# Shaping a minibinder for a Pseudomonas CesT-family chaperone

A histidine sits at the end of a short loop, just after an arginine and a glutamate, offering a ring that can both pack and hydrogen bond. It belongs to our target, a Tir chaperone protein (CesT) family member from Pseudomonas, possibly shown here as a single domain.

Target: MSIDYQFYLAPLSYTSVMASIDFRTLEDREHVIQGEIGNSGLMAYLVKNPAPDEFSMEELQFSPTCQLILSPDLGNYEQSMSALIATINQLVPVAKASALYMNNELLLLDKLDNQTTLYTSDKDWWEEHIENIRFPHSQR

Starting binder, 84 residues: MTALEEVLEAVKRFAENGEVTMRYLVRRIEYEEGREVARAFQNFVFNRARGASSRDRVEIYDLYFDLIYSLRDLYRELKREVQQ

Here is the predicted structure of the unmutated complex.
């Protein structure tokens, strides 16, 4: 069973997301585009129209305009996780608001009002990755 | 059988009870519970997708978003009927 990451973004359209990262399209369906980030093994599921407000995550402090689901390849984990960090570095600076969740439950990062917070106090996840973050942030 | 078949059956069961569930959600949104049901449905689908192959995942996610847009339309219609 994979560990998936959910990236909620505003005010980026899905086409703006595709232009901001090395998204290589594999299948383009009515609501979701499946791709791979570069040749990294990182699978991406780009949601064309985000969930309507009635079905959005209540804890989000903004209305997302785009949702990106990222699924690392367990057989090529280091390369796909490096691509995940690169994707974070590419998208957080260009979005006015964002939130990144692991398995849609654990908040790893959010950006509100030009303030980016990495949630590190109870989580070992950032120990391996924080040195590769390339934008200003605080930690909580 | 397969993880995809299990997820599709679970979505079908949810859709078959969706009108009843949506009427309940409309009544509970006035009491702040409707988002909890919607969140539980999203988590159910997303957890099932994590067990599926890469090819099956795109179909599961596409079906989920197709369904929630249909449910939004139903929810908004039912909300108007409940309120008057």
């Amino acid at each position: 069973m994979s560990i998936d990451y959910q990236f909620y973004l505003a005010p980026l359209s899905y086409t703006s997301v595709m232009a901001s990262i090395d998204f290589r399209t594999l299948e383009d369906r009515e609501h979701v585009i499946q791709g791979e980030i570069g040749n990294s093994g990182l699978m991406a599921y780009l949601v064309k129209n985000p969930a309507p407000d009635e079905f959005s995550m209540e804890e989000l402090q903004f209305s997302p305009t785009c949702q990106l689901i990222l699924s690392p390849d367990l057989g090529n984990y280091e390369q796909s996780m490096s691509a995940l960090i690169a994707t974070i570095n590419q998208l957080v600076p260009v979005a006015k608001a964002s939130a990144l969740y692991m398995n849609n439950e654990l908040l790893l990062l959010d950006k509100l009002d030009n303030q980016t917070t990495l949630y590190t106090s109870d989580k070992d996840w950032w120990e391996e990755h924080i040195e590769n973050i390339r934008f200003p942030h605080s930690q909580r | 059988m397969t993880a995809l078949e299990e997820v599709l059956e679970a979505v079908k069961r949810f859709a078959e009870n969706g009108e009843v569930t949506m009427r309940y959600l409309v009544r509970r949104i006035e009491y702040e519970e409707g988002r909890e049901v919607a969140r539980a449905f999203q988590n159910f689908v997303f957890n099932r997708a994590r067990g599926a192959s890469s090819r099956d995942r795109v179909e599961i996610y596409d079906l989920y978003f197709d369904l929630i847009y249909s449910l939004r339309d139903l929810y908004r219609e039912l909300k108007r009927e409940v309120q008057q």

The structures and binding effects described here all come from prediction, not measurement. Each round makes substitutions in the binder and compares the result with the reference, the best design so far.

## Round 1: F46->L

Problem: Is the effect of F46->L on affinity positive, negative, or null?

Solution: Negative, by prediction. This helix 2 substitution trades an aromatic ring for a smaller, branched side chain. Neither version can be placed reliably on the target, so contacts cannot explain the drop. F46 stays.

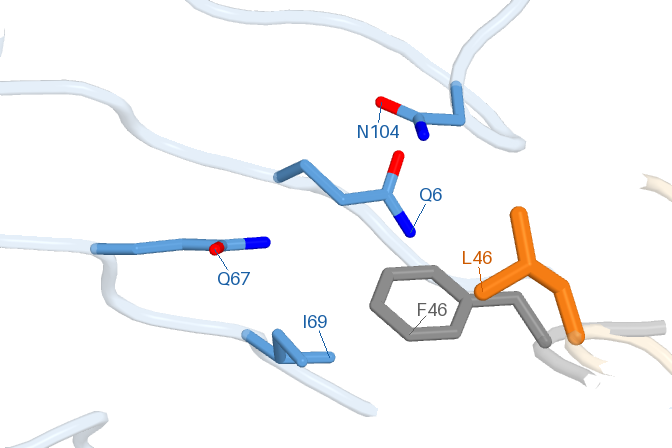
F46->L near target Q6, Q67, I69 and N104, with the old side chain gray, the new one orange and target residues blue. Each close-up shows one of several predicted models, with close polar atoms joined by dashes; the text goes by what most predictions agree on, which may be fewer bonds.

## Round 2: Q42->K

Problem: Is Q42->K harmful or helpful?

Solution: Helpful, the prediction says. The binder now has a credible pose, in which K42 on helix 2 hydrogen bonds to target Y8, lies against M57 and forms a salt bridge with E58. Lysine plausibly suits this spot because it pairs a greasy stem with a positive tip, which glutamine lacks. This becomes the reference.

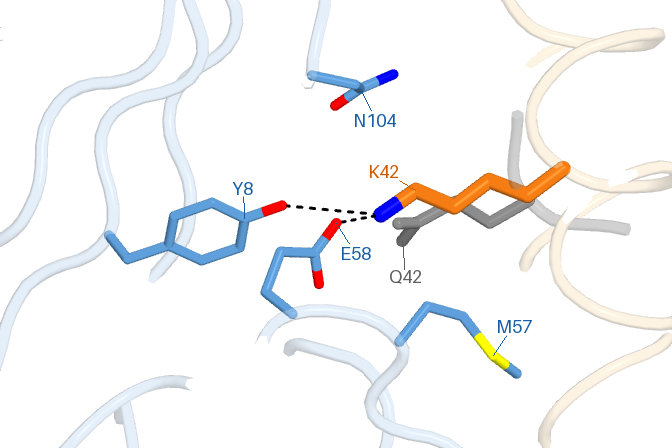
Q42->K with target Y8, M57, E58 and N104.

## Round 3: E59->S

Problem: Suppose you might order the E59->S variant. Should it bind better or worse than the reference?

Solution: Much worse; predicted binding falls steeply. On helix 3, E59 rests against target R29 and forms a salt bridge with it. Serine has neither the reach nor the charge, which may be why the pose becomes uncertain. We keep E59.

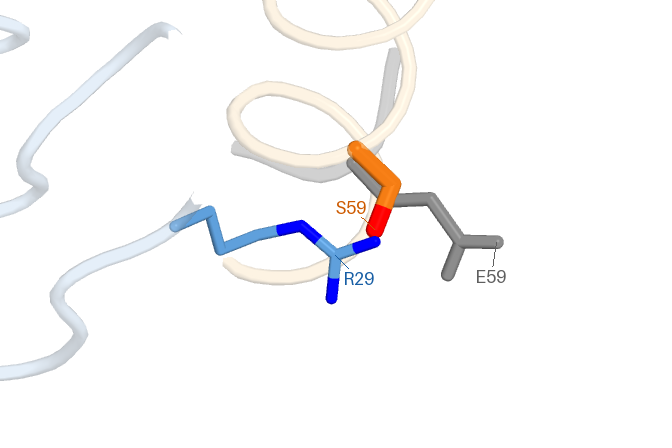
E59->S beside target R29.

## Round 4: V58->R

Problem: After V58->R, how well does this binder bind?

Solution: Probably far less well than before. V58, on helix 3, nestles among target R29, V32, Q34 and Y45. Arginine would bring a long, positive side chain into that space, next to another arginine. No dependable pose remains, and valine stays.

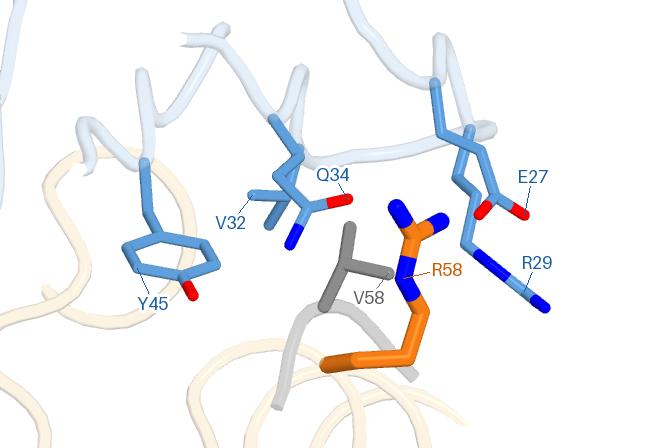
V58->R laid onto the reference pose, with target E27, R29, V32, Q34 and Y45.

## Round 5: K42->Y and Y61->V

Problem: Is the combined effect of K42->Y and Y61->V positive, negative, or null?

Solution: Strongly negative in the model, with no clear pose. Tyrosine cannot reproduce K42's salt bridge to target E58. On helix 3, Y61 covers target V32, Y45 and I69 and hydrogen bonds to D4, a job that valine seems too short to do. Either substitution could be responsible, and neither is kept.

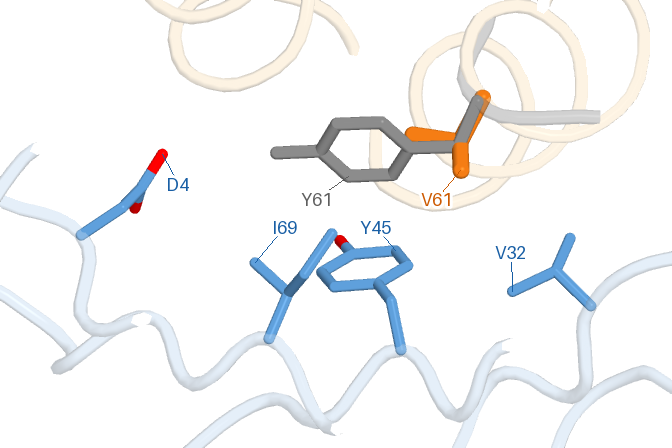
Y61->V with target D4, V32, Y45 and I69.

## Round 6: R72->E

Problem: Is R72->E harmful or helpful?

Solution: Neither, judging by the prediction. R72 on helix 3 leans on target P52, and glutamate keeps that contact while also touching F55. Tolerance of a reversed charge suggests that packing matters more here than the tip does. The reference retains R72.

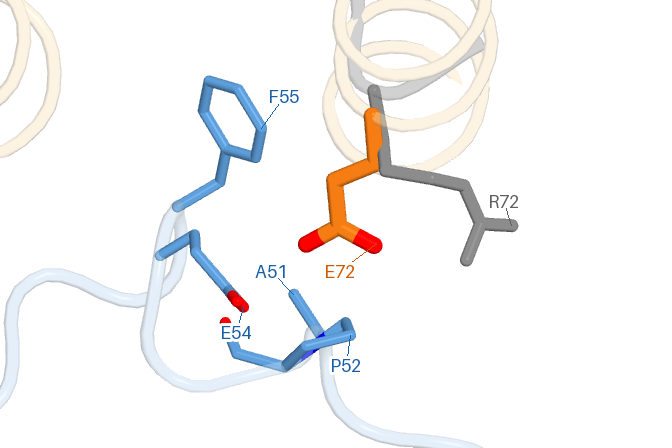
R72->E with target A51, P52, E54 and F55.

## Round 7: F65->E

Problem: If you order the F65->E variant, should you expect better or worse binding?

Solution: Far worse; modelled binding drops sharply. The F65 ring on helix 3 sits against target H31, V47 and A51. Glutamate removes that broad nonpolar surface and puts a charge in a largely greasy patch, a likely reason the binder no longer docks convincingly. F65 stays.

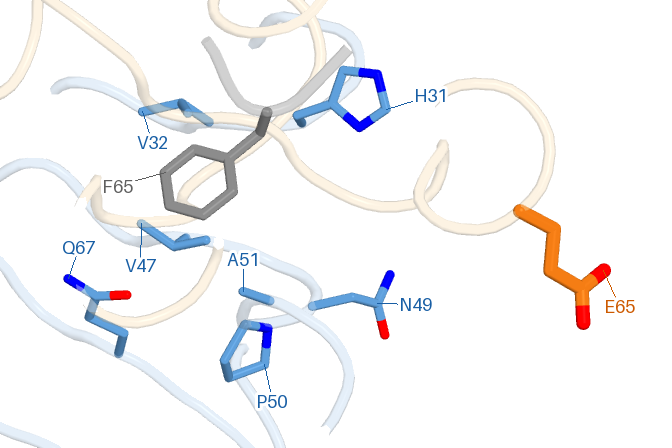
F65->E laid onto the reference pose, with target H31, V32, V47 and A51.

## Round 8: V58->L

Problem: After V58->L, how well does this binder bind?

Solution: Probably about as well as before. Leucine keeps valine's contacts with target R29, V32, Q34 and Y45 and extends to E27. Binder N43 and S54 gain hydrogen bonds to target N104 and Y45 respectively, while binder Y61 loses touch with target V32. The site apparently accepts a slightly larger nonpolar group without rewarding it, so V58 remains.

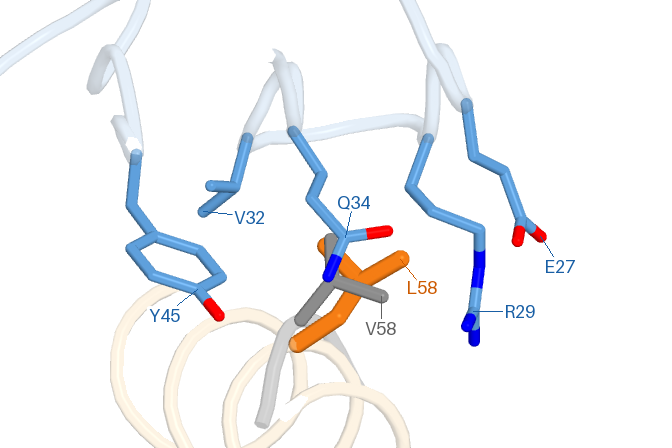
V58->L with target E27, R29, V32, Q34 and Y45.

## Round 9: R57->F and Y61->I

Problem: Is the effect of R57->F with Y61->I positive, negative, or null?

Solution: Heavily negative, as computed, and the pose is unresolved. R57 on helix 3 forms a salt bridge with target D4, hydrogen bonds to S2 and S71, and lies along Y45. Binder Y61 also hydrogen bonds to that aspartate. Both replacements are nonpolar, so they may leave D4 unpartnered, though their separate effects are unknown. Both are dropped.

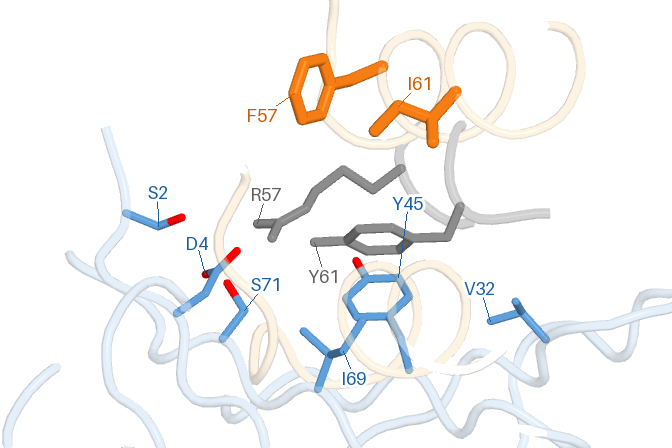
R57->F and Y61->I laid onto the reference pose, with target S2, D4, V32, Y45, I69 and S71.

## Round 10: F46->Y

Problem: Is F46->Y harmful or helpful?

Solution: Helpful, going by the model. F46 touches only target I69. Tyrosine keeps that contact, also meets Q6 and N104, and hydrogen bonds to Q67. Its hydroxyl seems well matched to these amide side chains.

Elsewhere, binder N43 gains a hydrogen bond to target N104, while binder R35 loses one to the target S56 backbone and binder Y61 loses one to target D4. The Y46 design is the new reference.

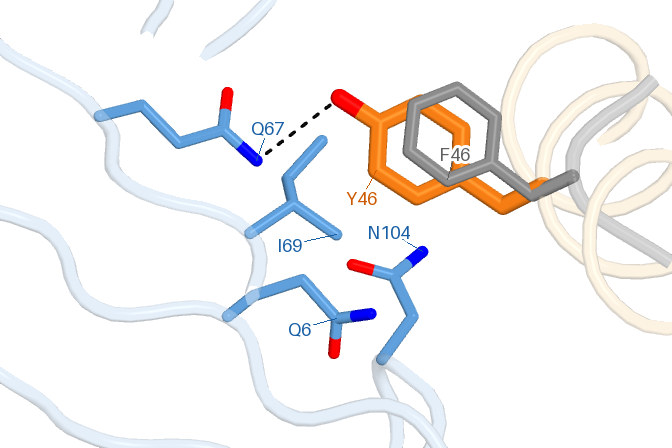
F46->Y with target Q6, Q67, I69 and N104.

## Round 11: F65->V

Problem: Would an order of the F65->V variant get you a better or worse binder?

Solution: A much worse one, according to the prediction, with no reliable pose. In this reference, F65 contacts target H31 and V47. Valine is nonpolar but short, and a poorer helix former. Taken with the glutamate result, this suggests that the position needs the ring's bulk. We keep F65.

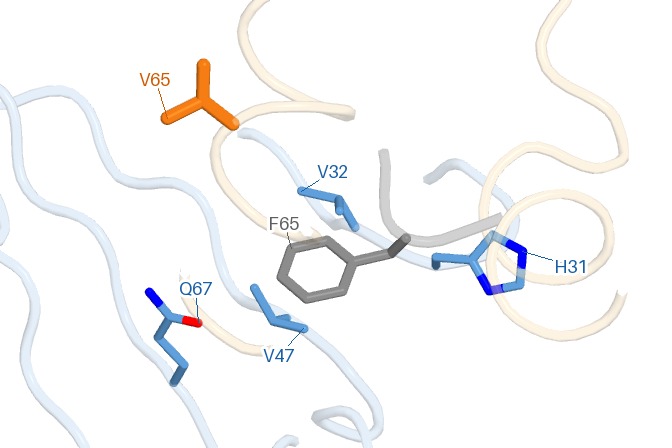
F65->V laid onto the reference pose, with target H31, V32, V47 and Q67.

## Round 12: E59->N and Y69->A

Problem: After E59->N and Y69->A, how well does this binder bind?

Solution: Probably much less well, and its placement becomes uncertain. Y69 on helix 3 lies against target H31, N49 and P50 and hydrogen bonds to the N49 backbone, all probably beyond alanine's reach. Asparagine meanwhile shortens and neutralizes the side chain resting on target R29. The two losses cannot be separated, and the reference stands.

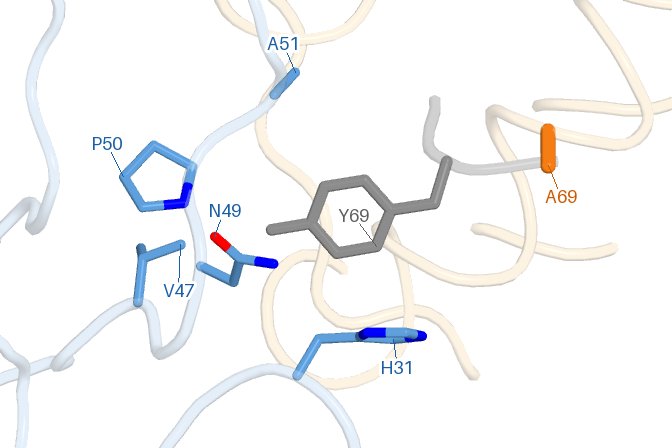
Y69->A laid onto the reference pose, with target H31, V47, N49, P50 and A51.

## Round 13: D66->G

Problem: Is the effect of D66->G on affinity positive, negative, or null?

Solution: Very negative, in the prediction. D66 on helix 3 sits near the like-charged target E30, but it also touches and hydrogen bonds to H31. Glycine removes the possible repulsion along with those contacts, and it tends to loosen helices. Either cost could account for the lack of a settled pose. D66 stays.

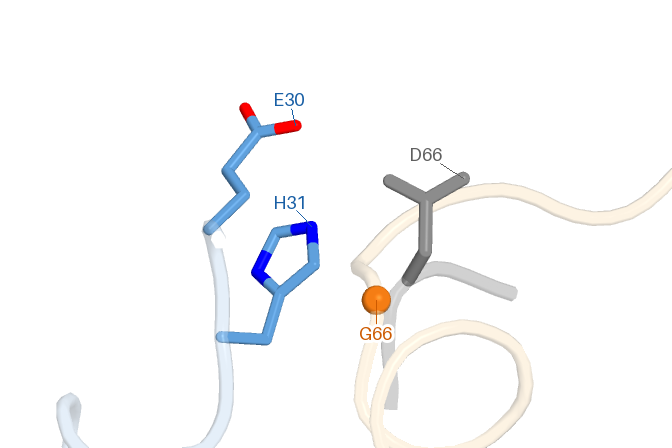
D66->G with target E30 and H31.

## Round 14: D62->E

Problem: Is D62->E harmful or helpful?

Solution: Harmful, the model indicates. D62 on helix 3 contacts target R29 and H31, forms a salt bridge with R29, and hydrogen bonds to the backbone of H31 and V32. Glutamate keeps those backbone bonds and adds one to E30, but it loses the salt bridge and approaches E30's negative charge.

Binder V58 and E59 also lose contact with target R29, and V58 with target Y45. The extra carbon appears to upset a close fit, so aspartate stays.

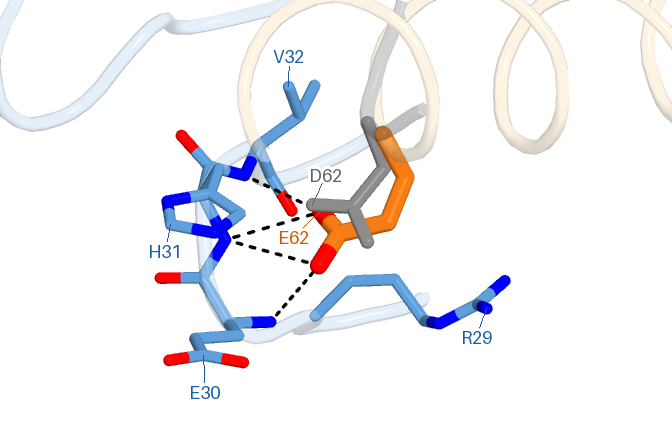
D62->E with target R29, E30, H31 and V32.

## Round 15: E59->D and Y69->T

Problem: You are weighing an order of E59->D with Y69->T. Should it bind better or worse than the reference?

Solution: Far worse; expected binding plunges and no clear pose emerges. Aspartate preserves the charge near target R29 but has less reach. Threonine preserves a hydroxyl but lacks the ring that spans target H31, N49 and P50. Length may matter at either position or both. Neither substitution is carried forward.

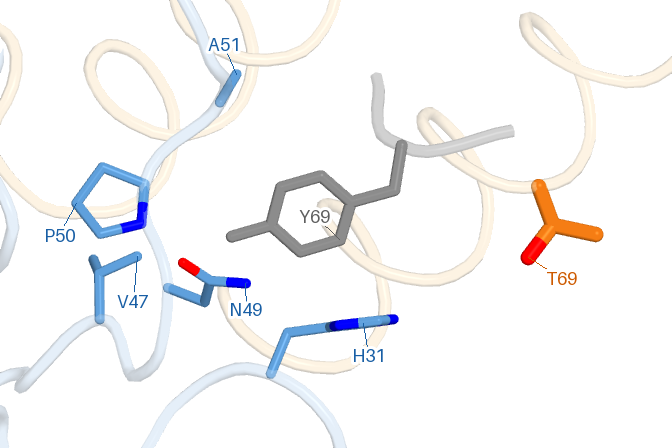
Y69->T laid onto the reference pose, with target H31, V47, N49, P50 and A51.

## Round 16: V58->Q

Problem: After V58->Q, how well does this binder bind?

Solution: Probably far less well, with the docking left in doubt. V58 currently touches target R29, Q34 and Y45. Leucine was tolerated while arginine and now glutamine are not, which suggests that this spot favors compact nonpolar side chains despite its polar neighbors. Valine stays.

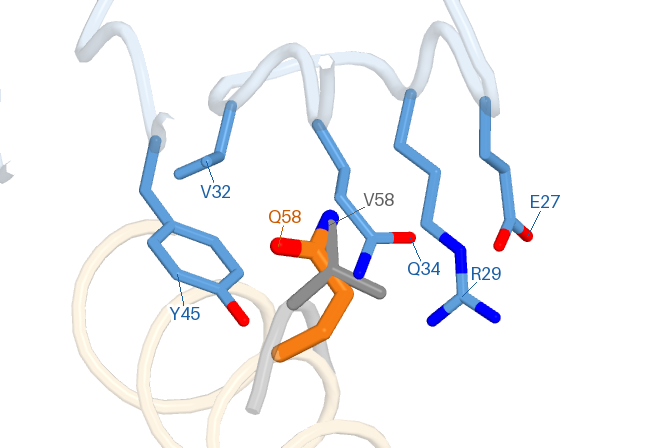
V58->Q with target E27, R29, V32, Q34 and Y45.

## Round 17: K42->Y and R76->V

Problem: Is the effect of K42->Y with R76->V positive, negative, or null?

Solution: Strongly negative, as modelled, and the pose is no longer trustworthy. In this reference, K42 hydrogen bonds to target Y8 and rests on M57, while R76 on helix 3 forms a salt bridge with target E54. The pair strips two positive charges from beside an acidic target loop. K42->Y has not been tried alone, so it cannot be singled out. Both are discarded.

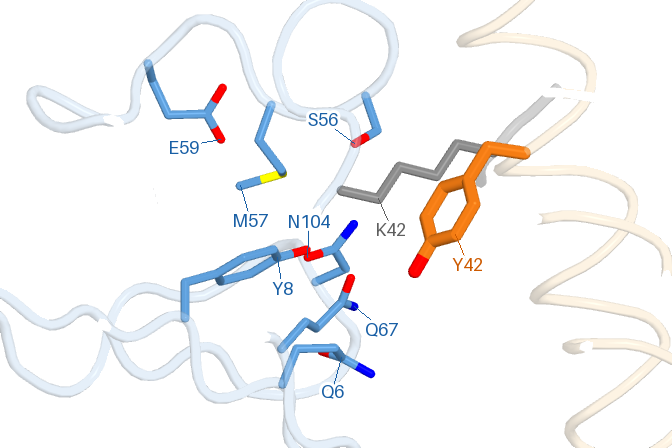
K42->Y with target Y8, S56, M57, E59 and N104.

## Round 18: Y46->N

Problem: Is Y46->N harmful or helpful?

Solution: Very harmful, by prediction, leaving no convincing pose. Asparagine can hydrogen bond, but it is probably too small to cover target Q6, I69 and N104 while reaching Q67. Since leucine also did worse than phenylalanine in the starting design, the position seems to favor an aromatic ring. Y46 stays.

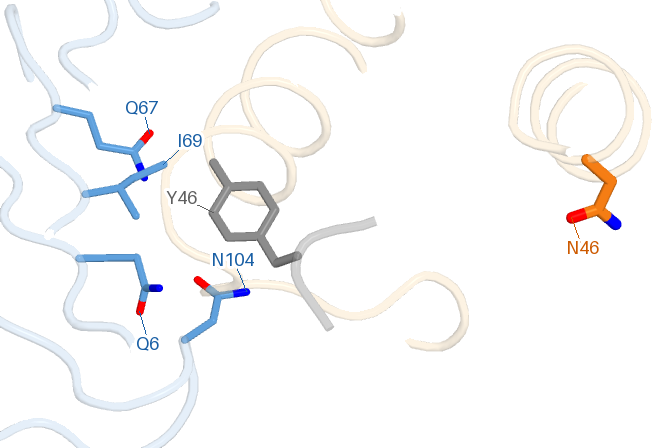
Y46->N laid onto the reference pose, with target Q6, Q67, I69 and N104.

## Round 19: R57->K and I68->M

Problem: If you order R57->K with I68->M, should you expect better or worse binding?

Solution: Better; predicted binding improves. Lysine keeps arginine's salt bridge with target D4, hydrogen bond to S2 and contact with Y45, giving up the bond to S71. Further along helix 3, the longer, more flexible methionine meets target P52, where isoleucine met A51. The backbone of binder S54 also gains a hydrogen bond to target Y45. Neither substitution can claim the gain alone, and both are kept.

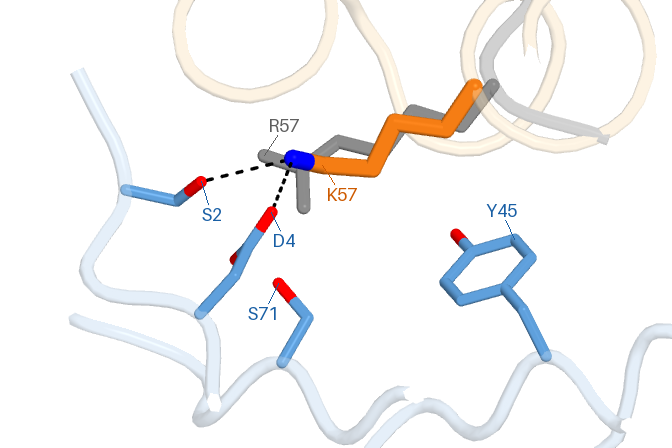
R57->K with target S2, D4, Y45 and S71.

## The final design

The best design overall carries Q42->K, F46->Y, R57->K and I68->M. It is predicted to bind far better than the starting sequence, and its modelled interface is well defined.

Final binder: MTALEEVLEAVKRFAENGEVTMRYLVRRIEYEEGREVARAFKNFVYNRARGASSRDKVEIYDLYFDLMYSLRDLYRELKREVQQ

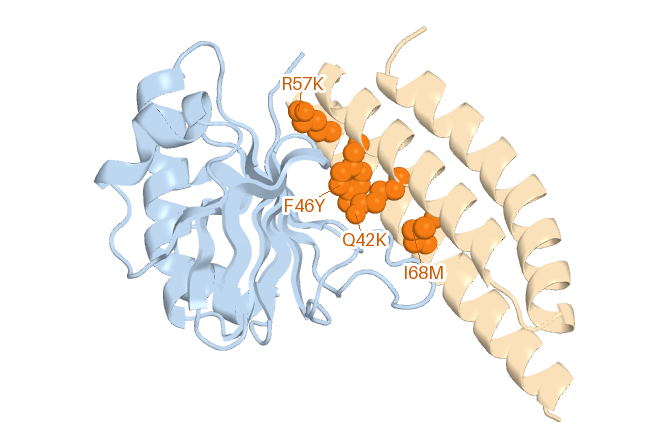
The final complex, with the target pale blue, the binder pale orange and side chains that differ from the start as orange spheres.

## What this target wants

On helix 2, the predictions favor lysine at binder position 42, facing target Y8, M57 and E58. At 46 they favor tyrosine, with its ring on target I69 and a hydrogen bond to Q67.

On helix 3, they favor valine or leucine at 58 and a large ring at 65. The target's R29 to H31 loop is best met by acidic side chains: glutamate at binder 59, and aspartate at 62 and 66. Charge seems to matter little at binder 72.

Evidence from paired substitutions is less direct. It supports a positive residue at binder 57 facing target D4, tyrosines at binder 61 and 69, methionine at 68, and arginine at 76 facing target E54.

The predictions argue against shrinking the interface aromatics, putting long polar side chains at 58, lengthening D62, or cutting E59 and D66 back to serine and glycine.